# A nanobody against the roadblock dynein light chain

The target is the roadblock dynein light chain from Parabasalia: MSEVDQTLKRIVGNKSVDGILVLDGKNKVTHAALKQFEQNKVAEKLSPLIEKARCMVRDLDPTNDLTFLRIRADNYEILVSPGDDYTLIVFQKVTPLEL

The starting binder is a 126-residue nanobody: DVQLVESGGGLVQAGGSLRLSCAASGFTVDSSYMYWGRQAPGKGREWVSGIRKGDGKTAYASSVKGRFTISRDNAKNTLYLQMNNLKPEDTALYYCVKRSLIPNFELLGTITIDYWGQGTQVTVSS

Backbone model:
Amino acid sequence: MSEVDQTLKRIVGNKSVDGILVLDGKNKVTHAALKQFEQNKVAEKLSPLIEKARCMVRDLDPTNDLTFLRIRADNYEILVSPGDDYTLIVFQKVTPLEL
Amino acid sequence: DVQLVESGGGLVQAGGSLRLSCAASGFTVDSSYMYWGRQAPGKGREWVSGIRKGDGKTAYASSVKGRFTISRDNAKNTLYLQMNNLKPEDTALYYCVKRSLIPNFELLGTITIDYWGQGTQVTVSS
Repeated sequence: MSEVDQTLKRIVGNKSVDGILVLDGKNKVTHAALKQFEQNKVAEKLSPLIEKARCMVRDLDPTNDLTFLRIRADNYEILVSPGDDYTLIVFQKVTPLEL
Repeated sequence: DVQLVESGGGLVQAGGSLRLSCAASGFTVDSSYMYWGRQAPGKGREWVSGIRKGDGKTAYASSVKGRFTISRDNAKNTLYLQMNNLKPEDTALYYCVKRSLIPNFELLGTITIDYWGQGTQVTVSS
């Protein structure tokens, strides 16, 4: 578990990662390193949205698949890598747009 | 150890029917997107029909819609293609495909990997 966390933080490049969540094929949390949000609430709210996005991509083109979903808010984003056996979810800080 | 073994092909007269089978091992047929493809002599590969992971929603190429039915039997771990009202233009090598979606922890995003069977020949005589 901690090796996955360390690898993900190293790869996404540093302090900008606020959290990580891994869901299994039944959308149950198998690994979490998440401070800002409660992990089960995130899984509950995010799982149906991810499934709708996967369905939409395939409904538009049945030969295609969703491979990445980004949800950007004012000061963070959620990066989703959907998979068959597990789904990787990363929370990352972003700098708000300045005028 | 993903293996896909197709069977049920053969020679059939136009208007006839065949049922193709794809016996799967190393995974369960409802755990991934699966599809049938075909390749006619001298032509590229064509997607024919797919069935979604989980809920089993199906889709068909326009050339086969209404004539072909994809299904799966989870107990036998087998994917099927029922082909009715066959036409000479349906002549092709038919193959079963498992598509795996694997999150990439290093690059973020998801890699797609296709596993192919060897195929089963369908020949439709006029």

All structures and binding outcomes here are computed predictions, not measurements. Residues are numbered sequentially along each chain, without an antibody numbering scheme.

The nanobody lays CDR3 across the target's strands and neighbouring loops. Its Leu101, Gly109 and Thr110 use their backbones to hydrogen-bond with target Asp84, Ser81 and Thr67, respectively, while Pro103 and Phe105 rest against target Tyr86. Alongside, binder Tyr33, Trp47 and Ala59 gather around target Pro62. Salt bridges join binder Arg52 and Lys57 to target Asp59, and binder Arg99 to target Asp65. Each design below is built on the best one so far, its parent.

## Design 1

In terms of predicted binding, Ser32Gln, Lys53His and Leu101Lys are a large step backward from the parent. All three original residues meet target Asp84, and Leu101 also lies against target Asp65 and Gly83. A lysine might seem suited to those acids, but the leucine's nonpolar packing may matter more. The variant has no reliable pose in which to check this.

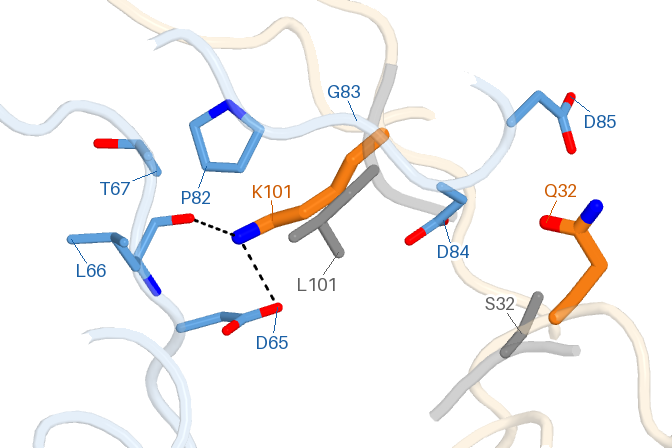
Leu101Lys and Ser32Gln near target Asp65, Gly83 and Asp84, with old side chains gray, new ones orange and target residues blue. Throughout, dashed lines are the polar contacts of just the one model drawn; the text counts only contacts that most of the models share.

## Design 2

In this binder, Leu101Glu and Leu108Arg sharply reduce predicted binding. The complex cannot be placed with confidence, but both charges look awkward. The glutamate would sit between target Asp65 and Asp84, and the arginine where Leu108 brushes a hydrophobic patch that includes target Phe68, Leu79 and Val90.

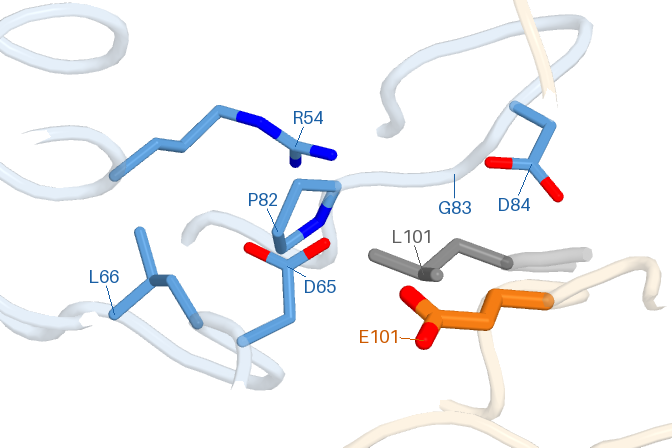
Leu101Glu beside target Asp65, Gly83 and Asp84.

## Design 3

Introduced together, Arg99Tyr, Glu106Ile and Thr110Met severely compromise the computed affinity. Tyrosine cannot keep the salt bridge to target Asp65, and methionine lacks the hydroxyl that Thr110 offers the target backbone at Thr67 and Pro82. Glu106 has no lasting contact to lose. With no dependable pose, the two polar losses are only suspects.

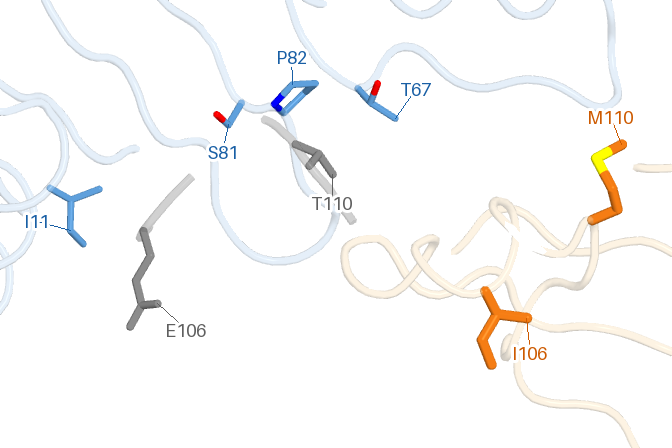
Thr110Met and Glu106Ile laid onto the parent's pose, with target Ile11, Thr67 and Pro82.

## Design 4

Ser32Glu with Pro103Glu is predicted to make a much worse binder. Ser32 grazes target Asp84, while Pro103 fits against target Ser81, Gly83 and Tyr86. The new arrangement is uncertain, but adding carboxylates near an acidic loop while removing a ring that restrains CDR3 could be costly.

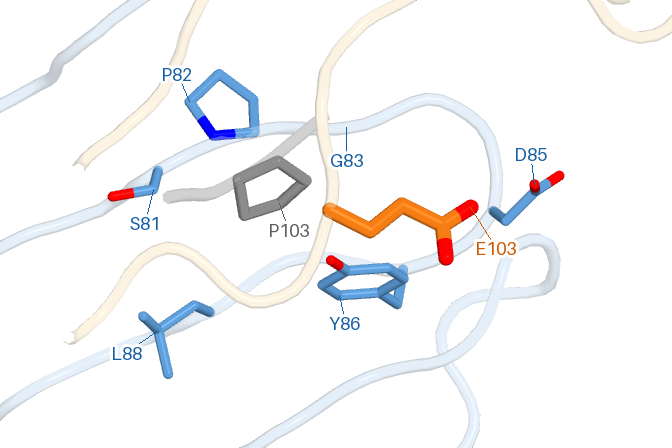
Pro103Glu laid onto the parent's pose, near target Ser81, Gly83 and Tyr86.

## Design 5

It seems from the prediction that Arg52Ser and Leu101Gly are highly unfavorable to binding. Both cut away interface side chains: Arg52 lies along target Cys55 and Arg58 and pairs with Asp59, while Leu101 covers target Asp65 and Gly83. No convincing pose emerges, plausibly because two parts of the interface are weakened at once.

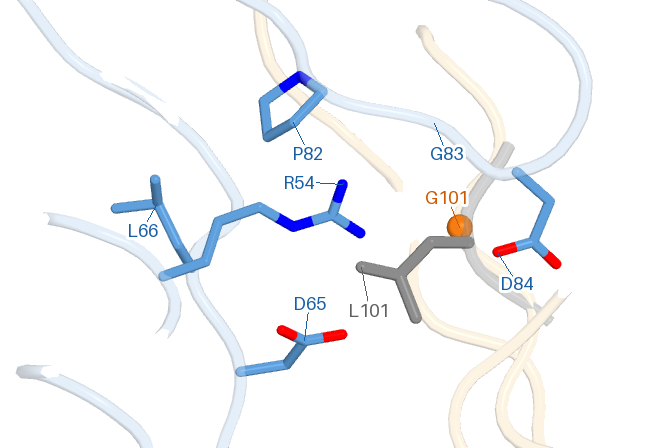
Leu101Gly next to target Asp65, Gly83 and Asp84.

## Design 6

The affinity of the Lys57Tyr, Leu108Val variant is estimated to be lower than the parent's. Tyr57 only skims target Asp59, where lysine forms a salt bridge. Val108 settles on target Phe68 but gives up leucine's wider, light contact with the strands. Either loss may outweigh the added packing of binder Leu101 against target Asp84.

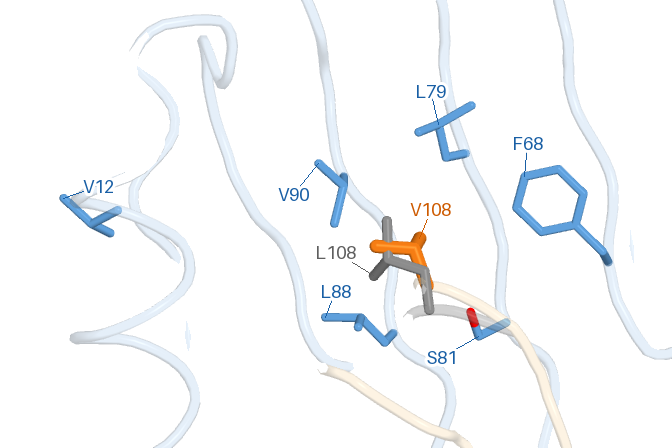
Leu108Val among target Phe68, Leu79, Leu88 and Val90.

## Design 7

For predicted binding, Pro103Arg and Gly109Pro are a major setback. Arginine puts a long, charged chain where a compact ring meets target Ser81 and Tyr86. Proline at 109 removes the amide hydrogen and constrains a backbone that bonds to target Ser81. Either could disturb the loop, though the variant's pose is too uncertain to tell.

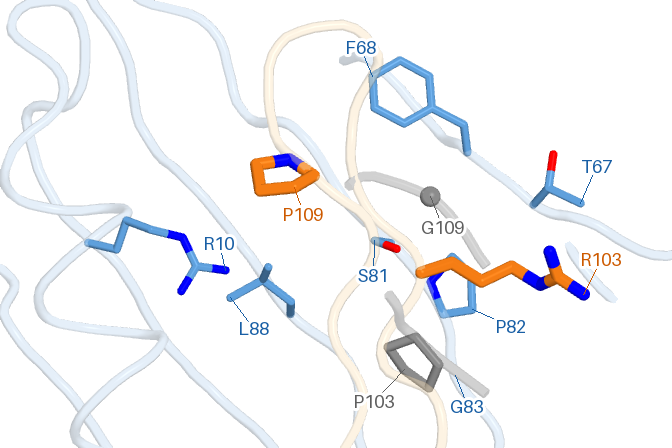
Pro103Arg and Gly109Pro around target Phe68, Ser81 and Gly83.

## Design 8

In this nanobody, Phe105Pro and Leu107Gly boost predicted binding. Phe105 gives up its contacts with target Val4, Leu8, Tyr86 and Leu88; the proline instead rests on target Glu3 and hydrogen-bonds through its backbone to target Arg10. Position 107 has no persistent contact before or after. A gain despite lost hydrophobic packing is surprising, and perhaps a rigid proline and a flexible glycine together let the loop sit better. This design becomes the parent.

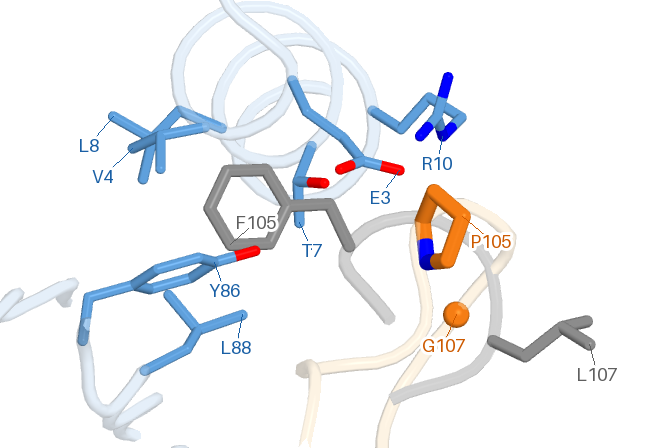
Phe105Pro and Leu107Gly with target Glu3, Val4, Arg10 and Tyr86.

## Design 9

Introduced into the new parent, Pro105His and Gly109Leu give a much poorer computed affinity. His105 lies on target Thr7 and loses the bond to Arg10. Leu109 reaches target Phe68, but its backbone bond to target Ser81 passes to binder Leu108, which also picks up target Leu88. This suggests a loop shifting to accommodate the extra bulk.

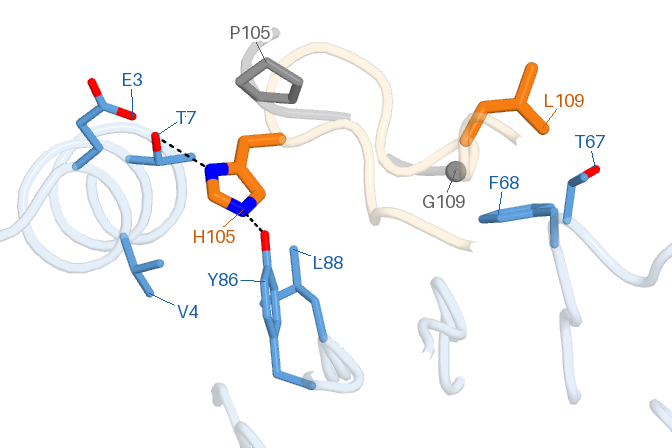
Pro105His and Gly109Leu with target Glu3, Thr7 and Phe68.

## Design 10

Ser31Trp, Pro103Ser and Pro105Ala are expected to yield a far weaker binder. Ser31 makes only glancing contact with target Asp84, whereas the prolines engage the target around Ser81 and Tyr86 and at Glu3 and Arg10. Removing both rings may loosen CDR3, although no trustworthy pose is available to show it.

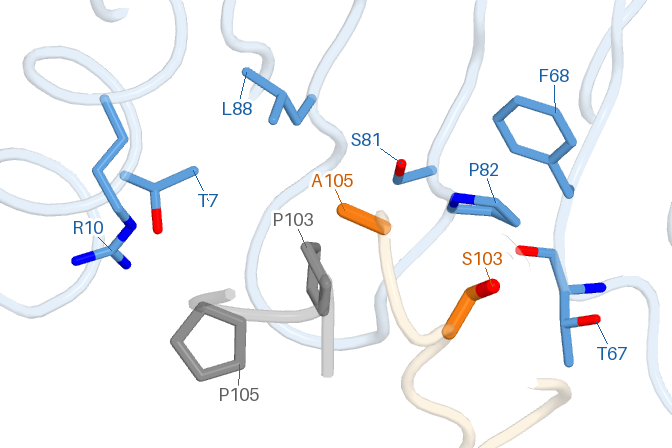
Pro103Ser and Pro105Ala laid onto the parent's pose, near target Arg10, Ser81 and Leu88.

## Design 11

Arg52Trp and Asp114Glu, placed in the parent, appear inconsequential for predicted binding. Trp52 lies against target Arg58 and Pro62, surrendering the salt bridge to Asp59, and binder Tyr33 loses its contact with target Arg58. Position 114 makes no stable contact either way. New packing may roughly repay the losses, and the parent is kept.

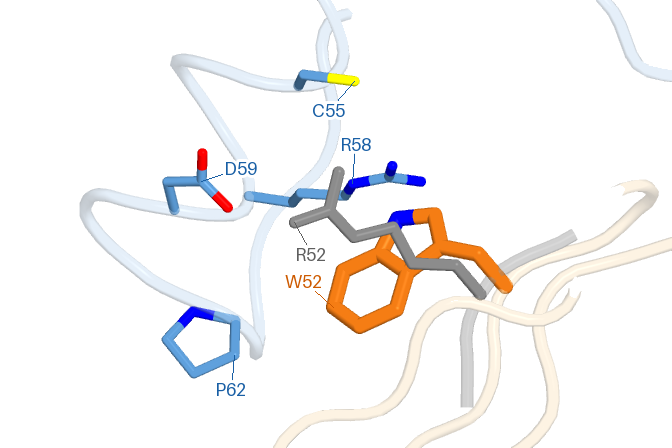
Arg52Trp against target Cys55, Arg58, Asp59 and Pro62.

## Design 12

With Leu108Asp and Gly109Tyr, affinity is estimated to fall far below the parent's. In this parent, Leu108 nestles among target Ile11, Phe68, Leu79 and Val90, a poor place to bury a carboxylate. Tyrosine may also crowd the backbone's approach to target Ser81. Both are inferences, since the variant finds no well-defined pose.

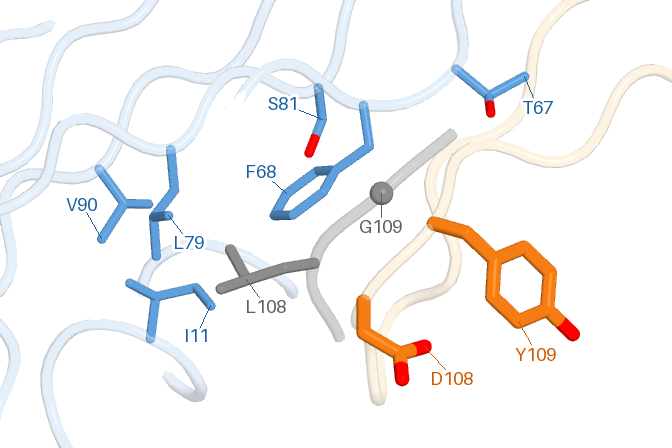
Leu108Asp and Gly109Tyr laid onto the parent's pose, by target Phe68, Leu79, Ser81 and Val90.

## Design 13

In terms of modelled binding, Leu101Ile and Leu108Pro are a long step backward. Ile101 preserves leucine's contacts, but Pro108 retains only target Phe68 from the hydrophobic patch, and binder Thr110 loses its hydrogen bond to target Pro82. Gains elsewhere, including a bond from binder Gly107 to target Arg10, do not compensate. The proline is the likelier cause, though it is not tested alone.

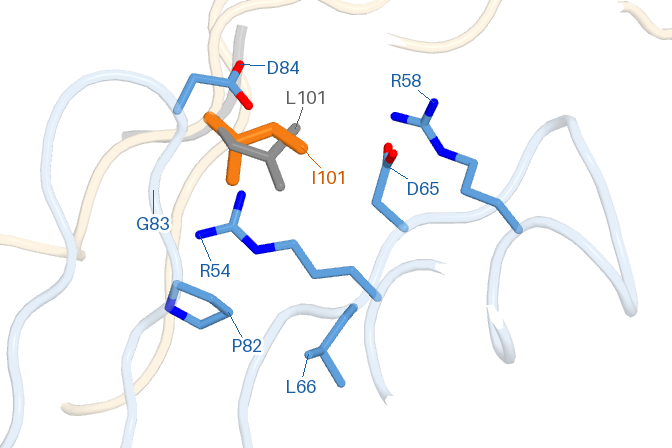
Leu101Ile beside target Asp65, Gly83 and Asp84.

## Design 14

Here Ser31His and Pro103Tyr greatly reduce predicted binding. His31 makes no sustained contact, while Tyr103 reaches target Glu3, Val4 and Ser81 and bonds to the backbone of Tyr86. Farther away, binder Arg52 and Lys57 both lose their salt bridges to target Asp59, with Arg52 turning to target Glu51. The larger ring may gain its contacts by displacing the nanobody.

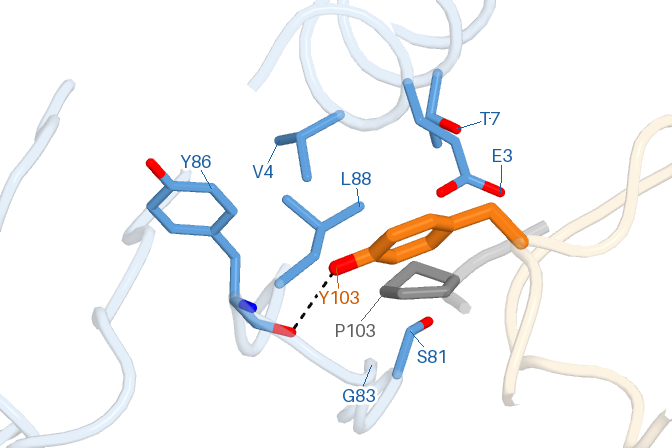
Pro103Tyr among target Glu3, Val4, Ser81 and Tyr86.

## Design 15

Introduced into the binder, Ser100His, Ile102Thr and Thr112Ile improve the computed affinity. Ile112 packs against target Thr67, which threonine only brushes. His100 lightly touches target Asp84 and Asp85, and Thr102 does the same at target Gly83 and Tyr86. Binder Pro103 gains target Leu88, while it and Leu101 ease off target Gly83. Better nonpolar packing is a plausible reason, but the credit belongs to the set, and all three carry forward.

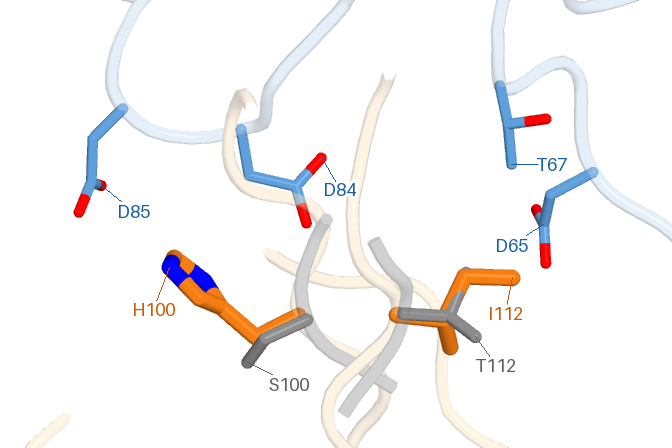
Thr112Ile and Ser100His with target Asp65, Thr67, Asp84 and Asp85.

## Design 16

Tyr33Lys with Arg52Trp is predicted to make a better binder. Lys33 keeps the hydrogen bond to the backbone of target Pro62 and adds a salt bridge to Asp65. Trp52 covers target Arg58 and Pro62, losing the bridge to Asp59 but removing a positive charge beside Arg58. Binder Asp55 now pairs with that arginine, although binder Lys57 also comes close to it, and binder Arg99 loses its bond to target Thr63.

The same tryptophan is part of a neutral pair in design 11, so the benefit may come from Lys33 or depend on the combination. This becomes the parent.

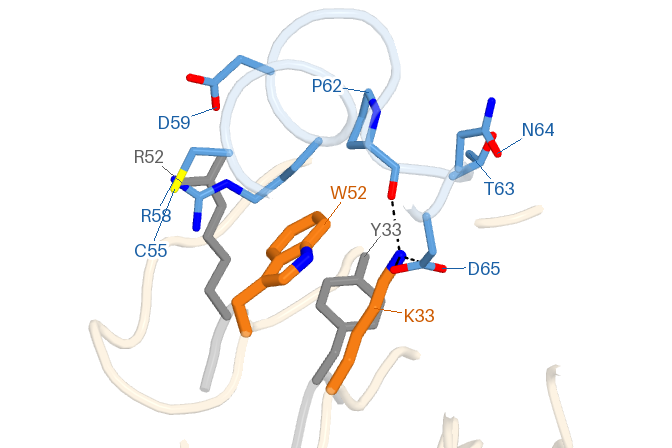
Arg52Trp and Tyr33Lys around target Arg58, Asp59, Pro62 and Asp65.

## Design 17

Ser32Arg and Pro103Glu appear unfavorable to predicted binding. Arg32 forms salt bridges with target Asp84 and Asp85, where serine hardly reaches. Glu103, however, only grazes target Tyr86, abandoning proline's fit against Ser81, Tyr86 and Leu88. Binder Leu108 and Thr110 also lose packing on target Val90 and Thr67, respectively. The new charge pairs apparently cannot offset a looser CDR3, and the parent stands.

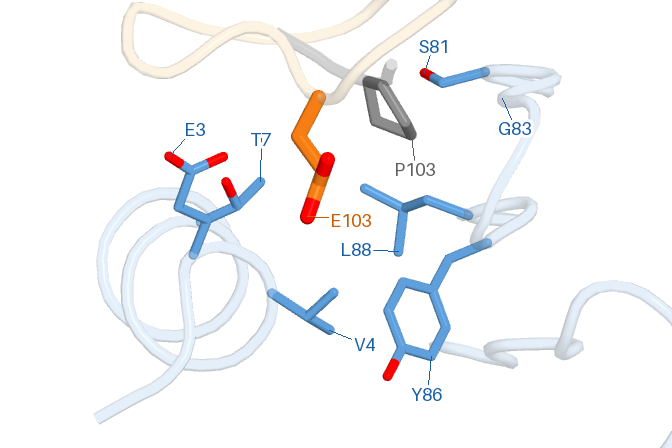
Pro103Glu near target Ser81, Tyr86 and Leu88.

## What this target wants from a binder

The best overall is design 16: DVQLVESGGGLVQAGGSLRLSCAASGFTVDSSKMYWGRQAPGKGREWVSGIWKGDGKTAYASSVKGRFTISRDNAKNTLYLQMNNLKPEDTALYYCVKRHLTPNPEGLGTIIIDYWGQGTQVTVSS

It carries Tyr33Lys, Arg52Trp, Ser100His, Ile102Thr, Phe105Pro, Leu107Gly and Thr112Ile. Its interface is modelled with confidence, and it is predicted to bind far better than the start.

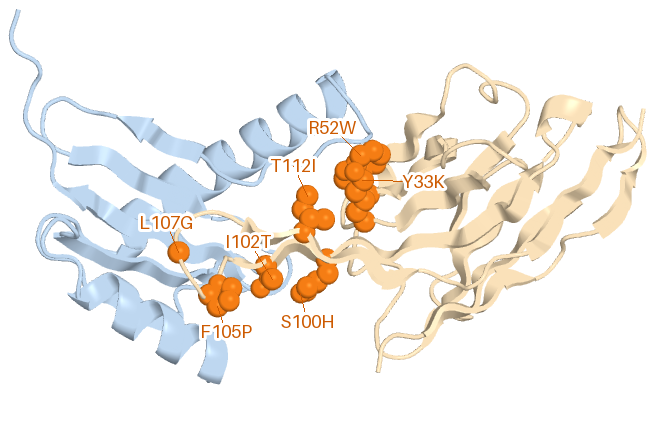
The final complex, with the target pale blue, the binder pale orange and side chains that differ from the start as orange spheres.

The predictions favor a CDR3 that combines close nonpolar packing with backbone hydrogen bonds. That means leucine at 101, proline at 103, leucine at 108 over the hydrophobic patch, and Gly109 and Thr110 bonding to target Ser81 and Thr67. Every design that replaces one of these fares worse, though always with other replacements alongside. Pro105 with Gly107 is favored, as is Ile112 with His100 and Thr102.

Around that loop, the predictions favor complementary charges: binder Lys33 and Arg99 facing target Asp65, Lys53 facing target Asp84, Lys57 facing target Asp59, and Asp55 facing target Arg58. Binder Trp47 and Trp52 supply aromatic surfaces for target Pro62. The changes to avoid, on these predictions, are charged or shortened side chains at 101 and 108, bulk at 109, and loss of the proline at 103, even when new contacts appear in exchange.